Student: Our target is ferredoxin:thioredoxin reductase: MDAQELYEQLKKIQEARGYRFNADMSLTMPLMRSLLANRERYGYMACPCRLASGTFDSDRDIICPCEYRDADLDEFGSCFCGLYVTDEWNKNPELRTTVPERRPPEKLLAALGKK

The starting design is this nanobody: QVQLVESGGGVVQPGRSLRLSCAASGFTDVPIMMGWYRQAPGKQRELVARILIAAGTTNYADSVKGRFTISRDNSKNTMYLQMNSLKPEDTAVYYCAAMGGDGPDEEFDYWGQGTQVTVSS

Here is the predicted structure of the unmutated complex.
Amino acid sequence: MDAQELYEQLKKIQEARGYRFNADMSLTMPLMRSLLANRERYGYMACPCRLASGTFDSDRDIICPCEYRDADLDEFGSCFCGLYVTDEWNKNPELRTTVPERRPPEKLLAALGKK
Amino acid sequence: QVQLVESGGGVVQPGRSLRLSCAASGFTDVPIMMGWYRQAPGKQRELVARILIAAGTTNYADSVKGRFTISRDNSKNTMYLQMNSLKPEDTAVYYCAAMGGDGPDEEFDYWGQGTQVTVSS
């Protein structure tokens, strides 16, 4: 499966549920490739912008789409990675702000310890 | 062939400013993440600042927060580190780094050769 195929499959599912992807395909396609690389490496699509521990139980919260996606979309208009965004975010660059890390610090430290 | 080339290092007095540049070339895809690391003599390399390219999110080491600013040109070819209020403790070789998205390393796959920053009277 290549990045374009993954994108089309996710688009069908996620847009039906009301989600939108970053409209800049030069940003979205590398994220799709990173998701595929993570699936090959770990057996699941860990978030491209976070350090994965490499175990399913420890990484469950950051498997894309991650546990934090909805709260980040509501508050900031973008998920941490910038893959999922609101329509307003796509249309209005001045609305784009830093998305703070919502993942609890203890989970971040656990991933560092494994590395 | 991906290349990262740092520039803008030098010798400056405490309290002064420098702006580092990282010229990136040879990428097929826009990087997922870019960042600045530094290594002082006898110390481990440490993350100074990073930027997540798609979201635009930035993160800083506590030791530089409020003094250093990472930014990226809208053309997506050059990353910068603005270093204000420099201290002797900031003396190090500074490295530009990038993550290409499908490498074996979860953080950074590509590294520049480094540029020296020396803060001394």

How does it sit on the target?

Tutor: Every structure and binding outcome here comes from a model, with nothing measured at the bench. Numbering runs sequentially along each chain, not by an antibody scheme.

In the binder's CDR1 loop, D29 rests against target P30 and R33, forming a salt bridge with the arginine, while I32 nestles among target P30, L31, S34 and P48. CDR2 meets the target's loops: L52 lies against target C49 and F80, A54 against G82, and T57 against T98, with a hydrogen bond to the backbone of target V99. In CDR3, the backbones of G101 and P104 hydrogen-bond to the target's helical residues S34 and R41, respectively.

Student: Binder D105, in CDR3, only grazes target R41. What does D to A at position 105 do?

Tutor: It gives a predicted loss against the starting design. Alanine removes the charge and the side chain's hydrogen bonding, but the mutant has no reliable pose, and so faint a contact doesn't explain the result.

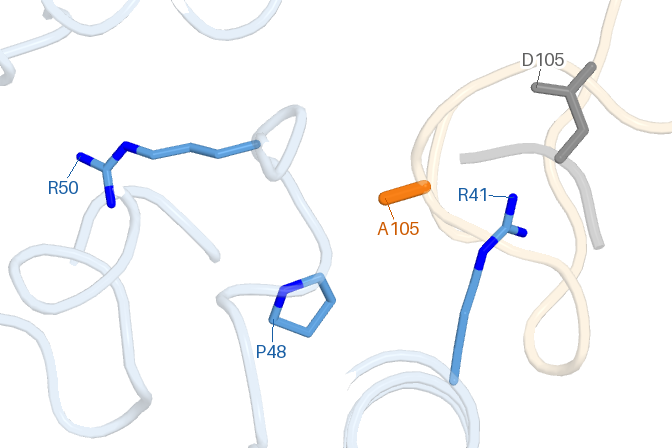
D to A at position 105, overlaid on the earlier pose, with the old side chain gray, the new one orange and target R41, P48 and R50 blue. Dashes in these pictures mark polar contacts in a single prediction; the text follows the consensus of the predictions, so the two can differ.

Student: In the same loop, D102 brushes target A37. What about D to N at position 102?

Tutor: That mutant is far less likely to bind, by the model, and cannot be placed confidently. Asparagine keeps the size but drops the charge, so the carboxylate may matter, perhaps to the loop's shape.

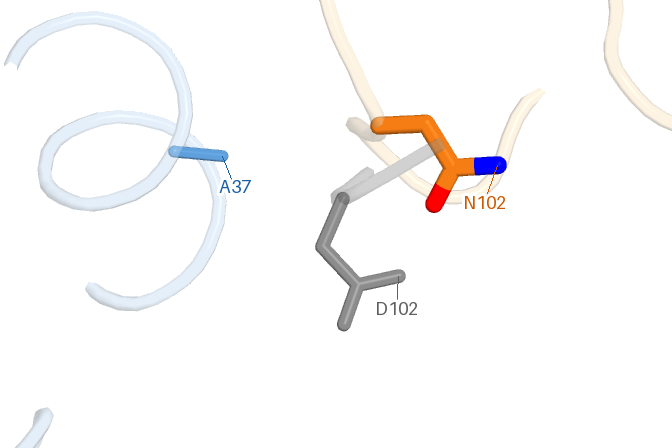
D to N at position 102, overlaid on the earlier pose beside target A37.

Student: Binder R50, in CDR2, lightly touches target C49 and F80. How does R to Y at position 50 fare?

Tutor: It underperforms the start in silico, with no dependable pose. An aromatic ring might seem suited to those nonpolar neighbours, and the contacts leave the loss unexplained.

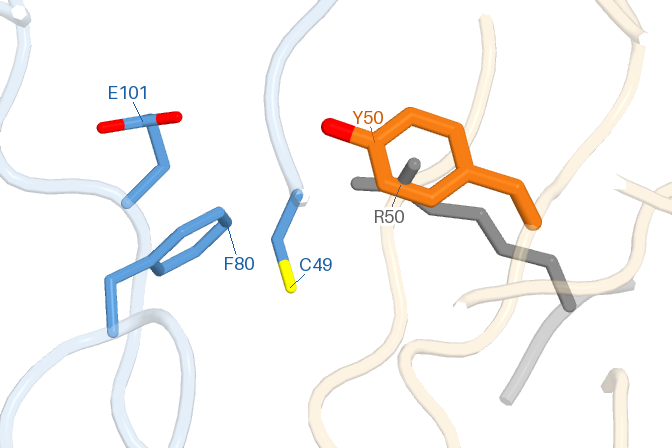
R to Y at position 50, with target C49, F80 and E101.

Student: And G to Y at position 56, where the binder's glycine just reaches target T98?

Tutor: The predicted loss is large, and the placement uncertain. Possibly this part of CDR2 needs glycine's backbone freedom or lacks room for a ring.

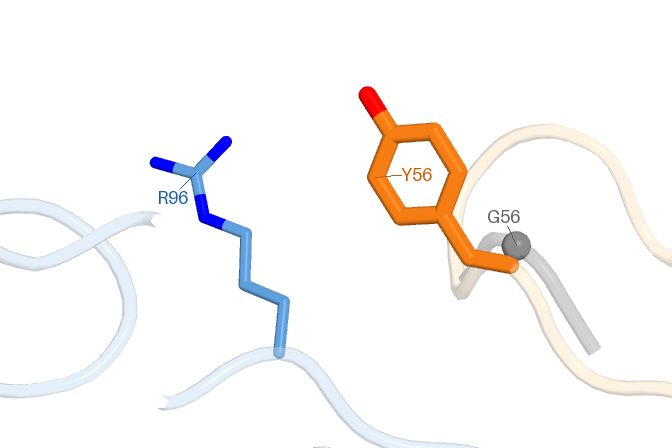
G to Y at position 56, with target R96.

Student: Back at binder D102 and its slight contact with target A37, what does D to K at position 102 give?

Tutor: It is predicted to be strongly deleterious, and no trustworthy pose emerges. Removing and reversing the charge both cost heavily, which suggests that a negative charge is preferred here.

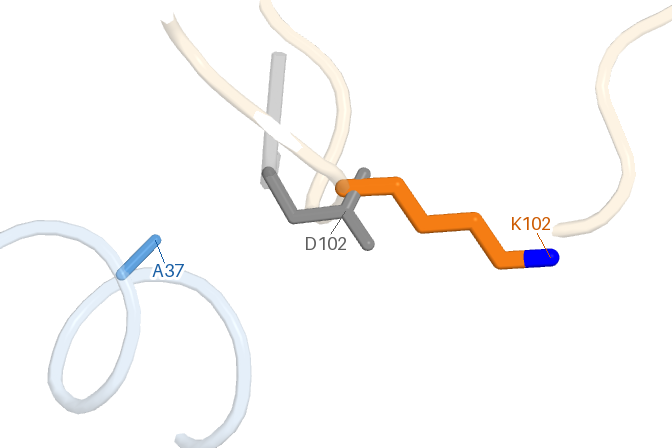
D to K at position 102, with target A37.

Student: Binder T58 makes glancing contact with target T98. What happens with T to N at position 58?

Tutor: The mutant badly underperforms in silico, so the start remains the current lead. Its pose is unresolved. Threonine's branched side chain may steady this end of CDR2 in a way asparagine cannot.

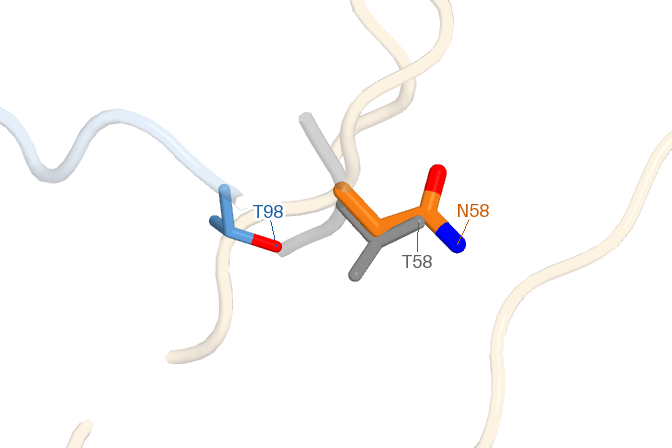
T to N at position 58, with target T98.

Student: Binder A55 skims target S78, C79, F80, C81, G82, W89 and T97. What about A to S at position 55?

Tutor: That brings a large predicted gain, and the mutant becomes the current lead. The serine hydrogen-bonds to the backbone of target F80. Its hydroxyl probably satisfies a polar group in the target loop while adding very little bulk.

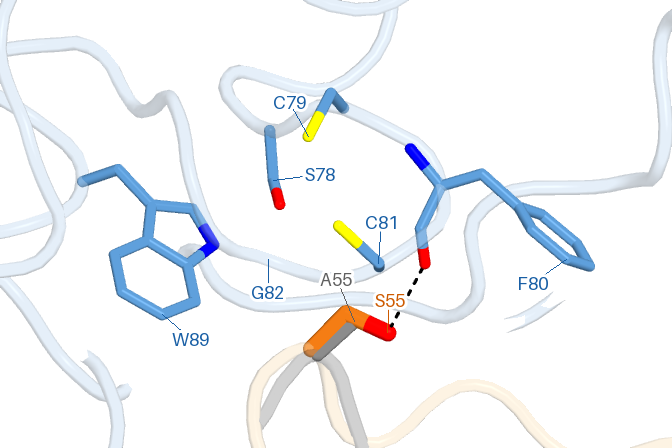
A to S at position 55, with target S78, C79, F80, C81, G82 and W89.

Student: With that serine bonded to the backbone of target F80, what follows from S to K at position 55?

Tutor: Binding becomes much less likely, by the model, so serine stays. There is no reliable pose, but lysine is presumably too long for a spot that accommodates alanine or serine.

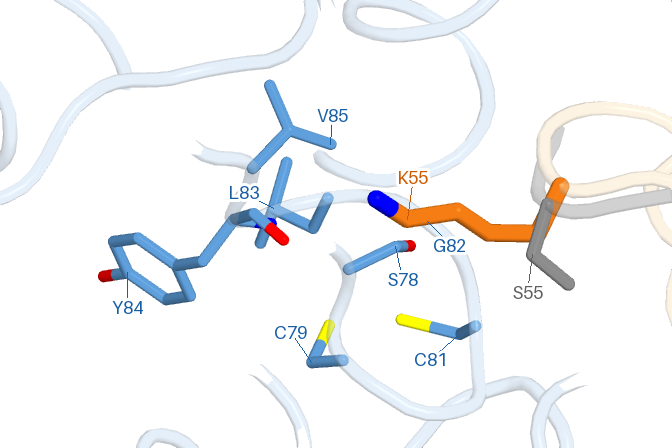
S to K at position 55, overlaid on the earlier pose near target S78, C79, C81 and G82.

Student: In the current lead, D105 leans on target N38 and hydrogen-bonds to both it and Y42. How does D to Y at position 105 compare?

Tutor: It is predicted to be neutral and is not carried forward. Tyrosine gives up those bonds and rests against target L51, so nonpolar contact may roughly offset the polar contacts lost.

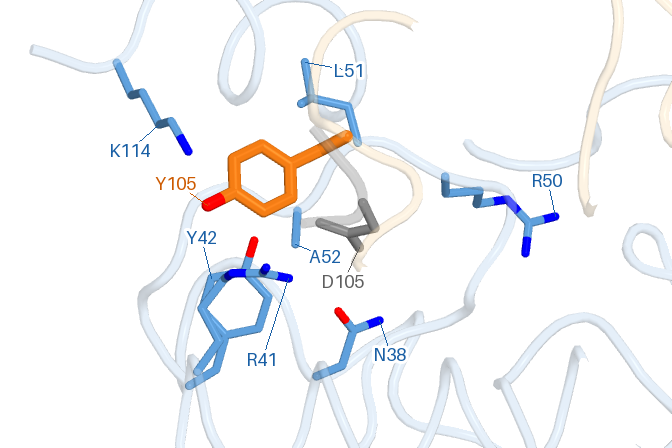
D to Y at position 105, with target N38, R41, Y42 and L51.

Student: Binder A54 sits against target G82. What does A to W at position 54 do?

Tutor: A large predicted loss results, with no convincing placement. Alanine can approach the target backbone closely at a glycine, and tryptophan probably cannot fit the same space.

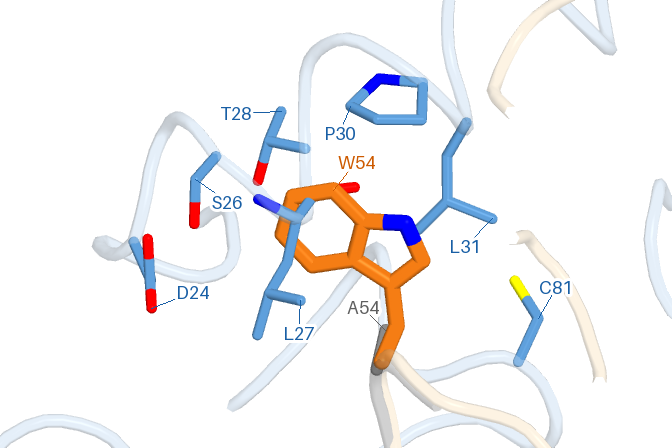
A to W at position 54, overlaid on the earlier pose near target L27, P30, L31 and C81.

Student: Binder G101 hydrogen-bonds to target S34, backbone to backbone. And G to H at position 101?

Tutor: It underperforms the current lead by a wide margin in silico. Histidine lies against target P30 and hydrogen-bonds to that residue's backbone and to S34. Meanwhile CDR1 changes: binder I32 gains contact with target C49 but loses P30, binder D29 stops packing against target R33, and binder V30 loses target L27. The ring seems to win its own contacts at its neighbours' expense.

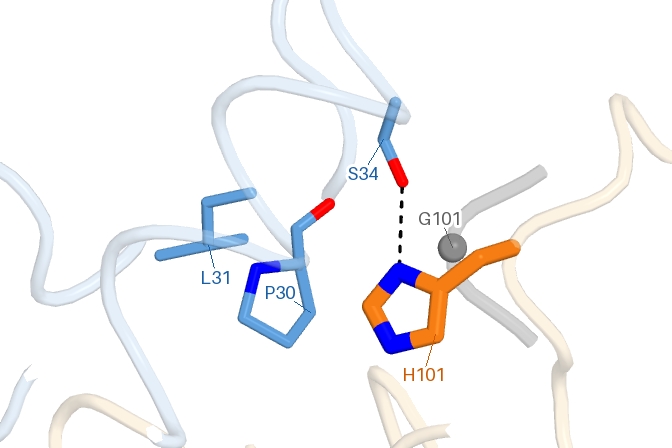
G to H at position 101, with target P30, L31 and S34.

Student: Binder D29 touches target P30 and forms the salt bridge with R33. What about D to Y at position 29?

Tutor: The mutation is predicted to be highly deleterious, and the pose is uncertain. A neutral ring cannot form a salt bridge with arginine, which is the likely cost.

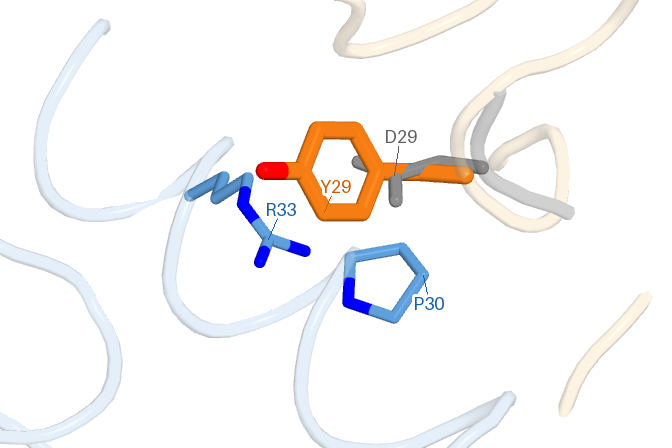
D to Y at position 29, overlaid on the earlier pose beside target P30 and R33.

Student: Binder D105 still bonds to target N38 and Y42. What comes of D to G at position 105?

Tutor: This mutant outperforms in silico and becomes the current lead, keeping S55. Glycine only brushes target R41, Y42 and K115. Elsewhere, binder A54 gains contact with target L27, while binder E106 loses target L51. Flexibility may let CDR3 settle better. Small size alone is a poor explanation, since tyrosine is neutral and alanine, albeit in the starting design, gives a predicted loss.

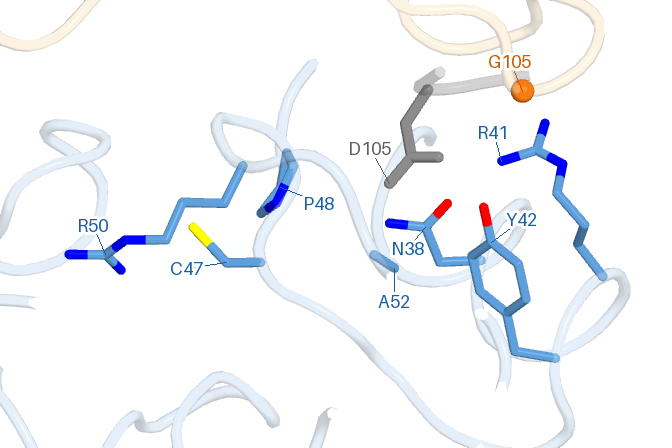
D to G at position 105, with target N38, R41, Y42 and P48.

Student: In this lead, D29 keeps its contact with target P30 and its bridge to R33. How does D to L at position 29 fare?

Tutor: By the model, it is much less likely to bind, and it has no settled pose. Leucine is closer to aspartate in size than tyrosine is, which strengthens the inference that the missing charge matters.

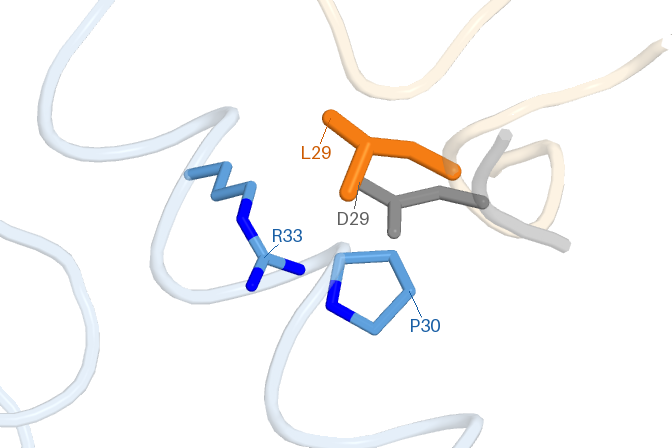
D to L at position 29, overlaid on the earlier pose beside target P30 and R33.

Student: Binder T57 now lies against target F80 and T98 and bonds to the V99 backbone. What does T to D at position 57 give?

Tutor: A steep predicted loss, without a dependable structure. Aspartate lacks threonine's methyl and donor hydroxyl, so it probably serves neither the packing nor the hydrogen bond.

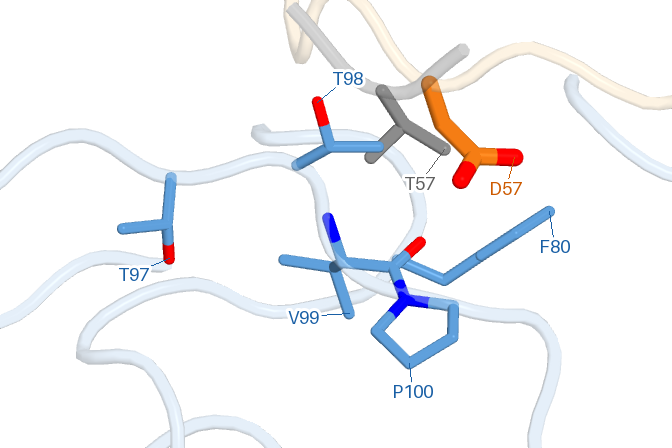
T to D at position 57, with target F80, T97, T98, V99 and P100.

Student: Binder I32 is tucked among target P30, L31, S34 and P48. What about I to Y at position 32?

Tutor: That is predicted to be severely deleterious. The mutant cannot be positioned reliably, but this largely nonpolar patch plausibly fits isoleucine better than a long ring with a polar tip.

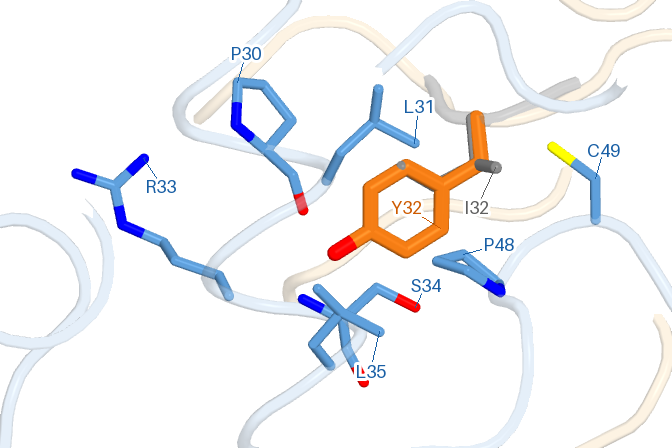
I to Y at position 32, with target P30, L31, S34 and P48.

Student: In the current lead, G101 only grazes target P30, R33, S34 and A37. What happens with G to A at position 101?

Tutor: It is predicted to be beneficial, making this mutant the current lead. Alanine rests on target P30, its backbone hydrogen-bonds to target S34, including that residue's backbone, and binder M33 gains contact with target C49. A methyl seems to fill the available space without the disturbance histidine brings.

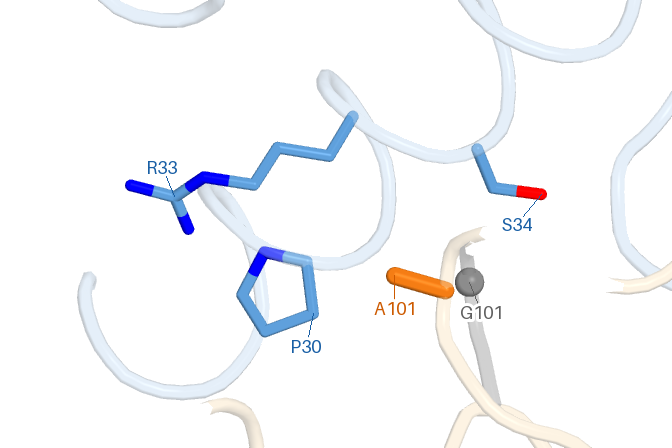
G to A at position 101, with target P30, R33 and S34.

Student: Binder A54 now contacts target L27 and G82, and its backbone bonds to target N22. How does A to V at position 54 compare?

Tutor: It underperforms heavily in silico and yields no reliable pose. Taken with the tryptophan mutant, this suggests a space too tight for even modest extra bulk.

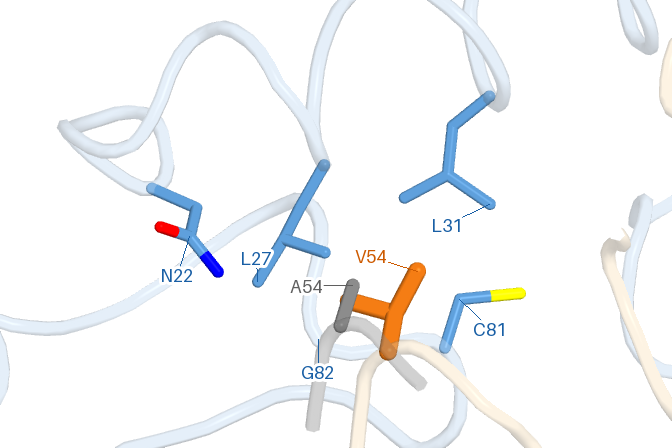
A to V at position 54, with target N22, L27, L31, C81 and G82.

Student: Which design ranks highest overall?

Tutor: The one combining A to S at position 55, G to A at position 101 and D to G at position 105. It shows a large predicted gain over the start, and its interface is modelled with confidence.

Its sequence is: QVQLVESGGGVVQPGRSLRLSCAASGFTDVPIMMGWYRQAPGKQRELVARILIASGTTNYADSVKGRFTISRDNSKNTMYLQMNSLKPEDTAVYYCAAMGADGPGEEFDYWGQGTQVTVSS

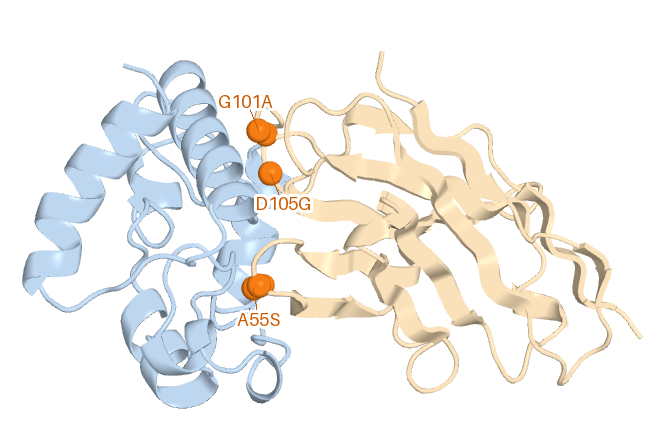
The whole final complex, with the target pale blue, the binder pale orange and the side chains that differ from the start as orange spheres.

Student: So what does this target want from a binder?

Tutor: Along the target's helical surface, the predictions favor an acidic residue at binder position 29 to pair with target R33, an aliphatic isoleucine at 32, and a small alanine at 101 against target P30 and S34.

Against the target's loops, they favor compact binder side chains: alanine at 54, serine at 55 to bond with the backbone of target F80, and threonines at 57 and 58 beside target T98. The binder's nonpolar M33 and L52 cover target C49, though no mutant tests them.

In CDR3, they favor glycine at 105 and aspartate at 102, whose backbone, like that of binder G103, bonds to target R41 in the final design. They disfavor extra bulk at binder positions 32, 54 and 56, lysine at 55, histidine at 101, tyrosine at 50, aspartate at 57, asparagine at 58, and losing the negative charge at 29 or 102.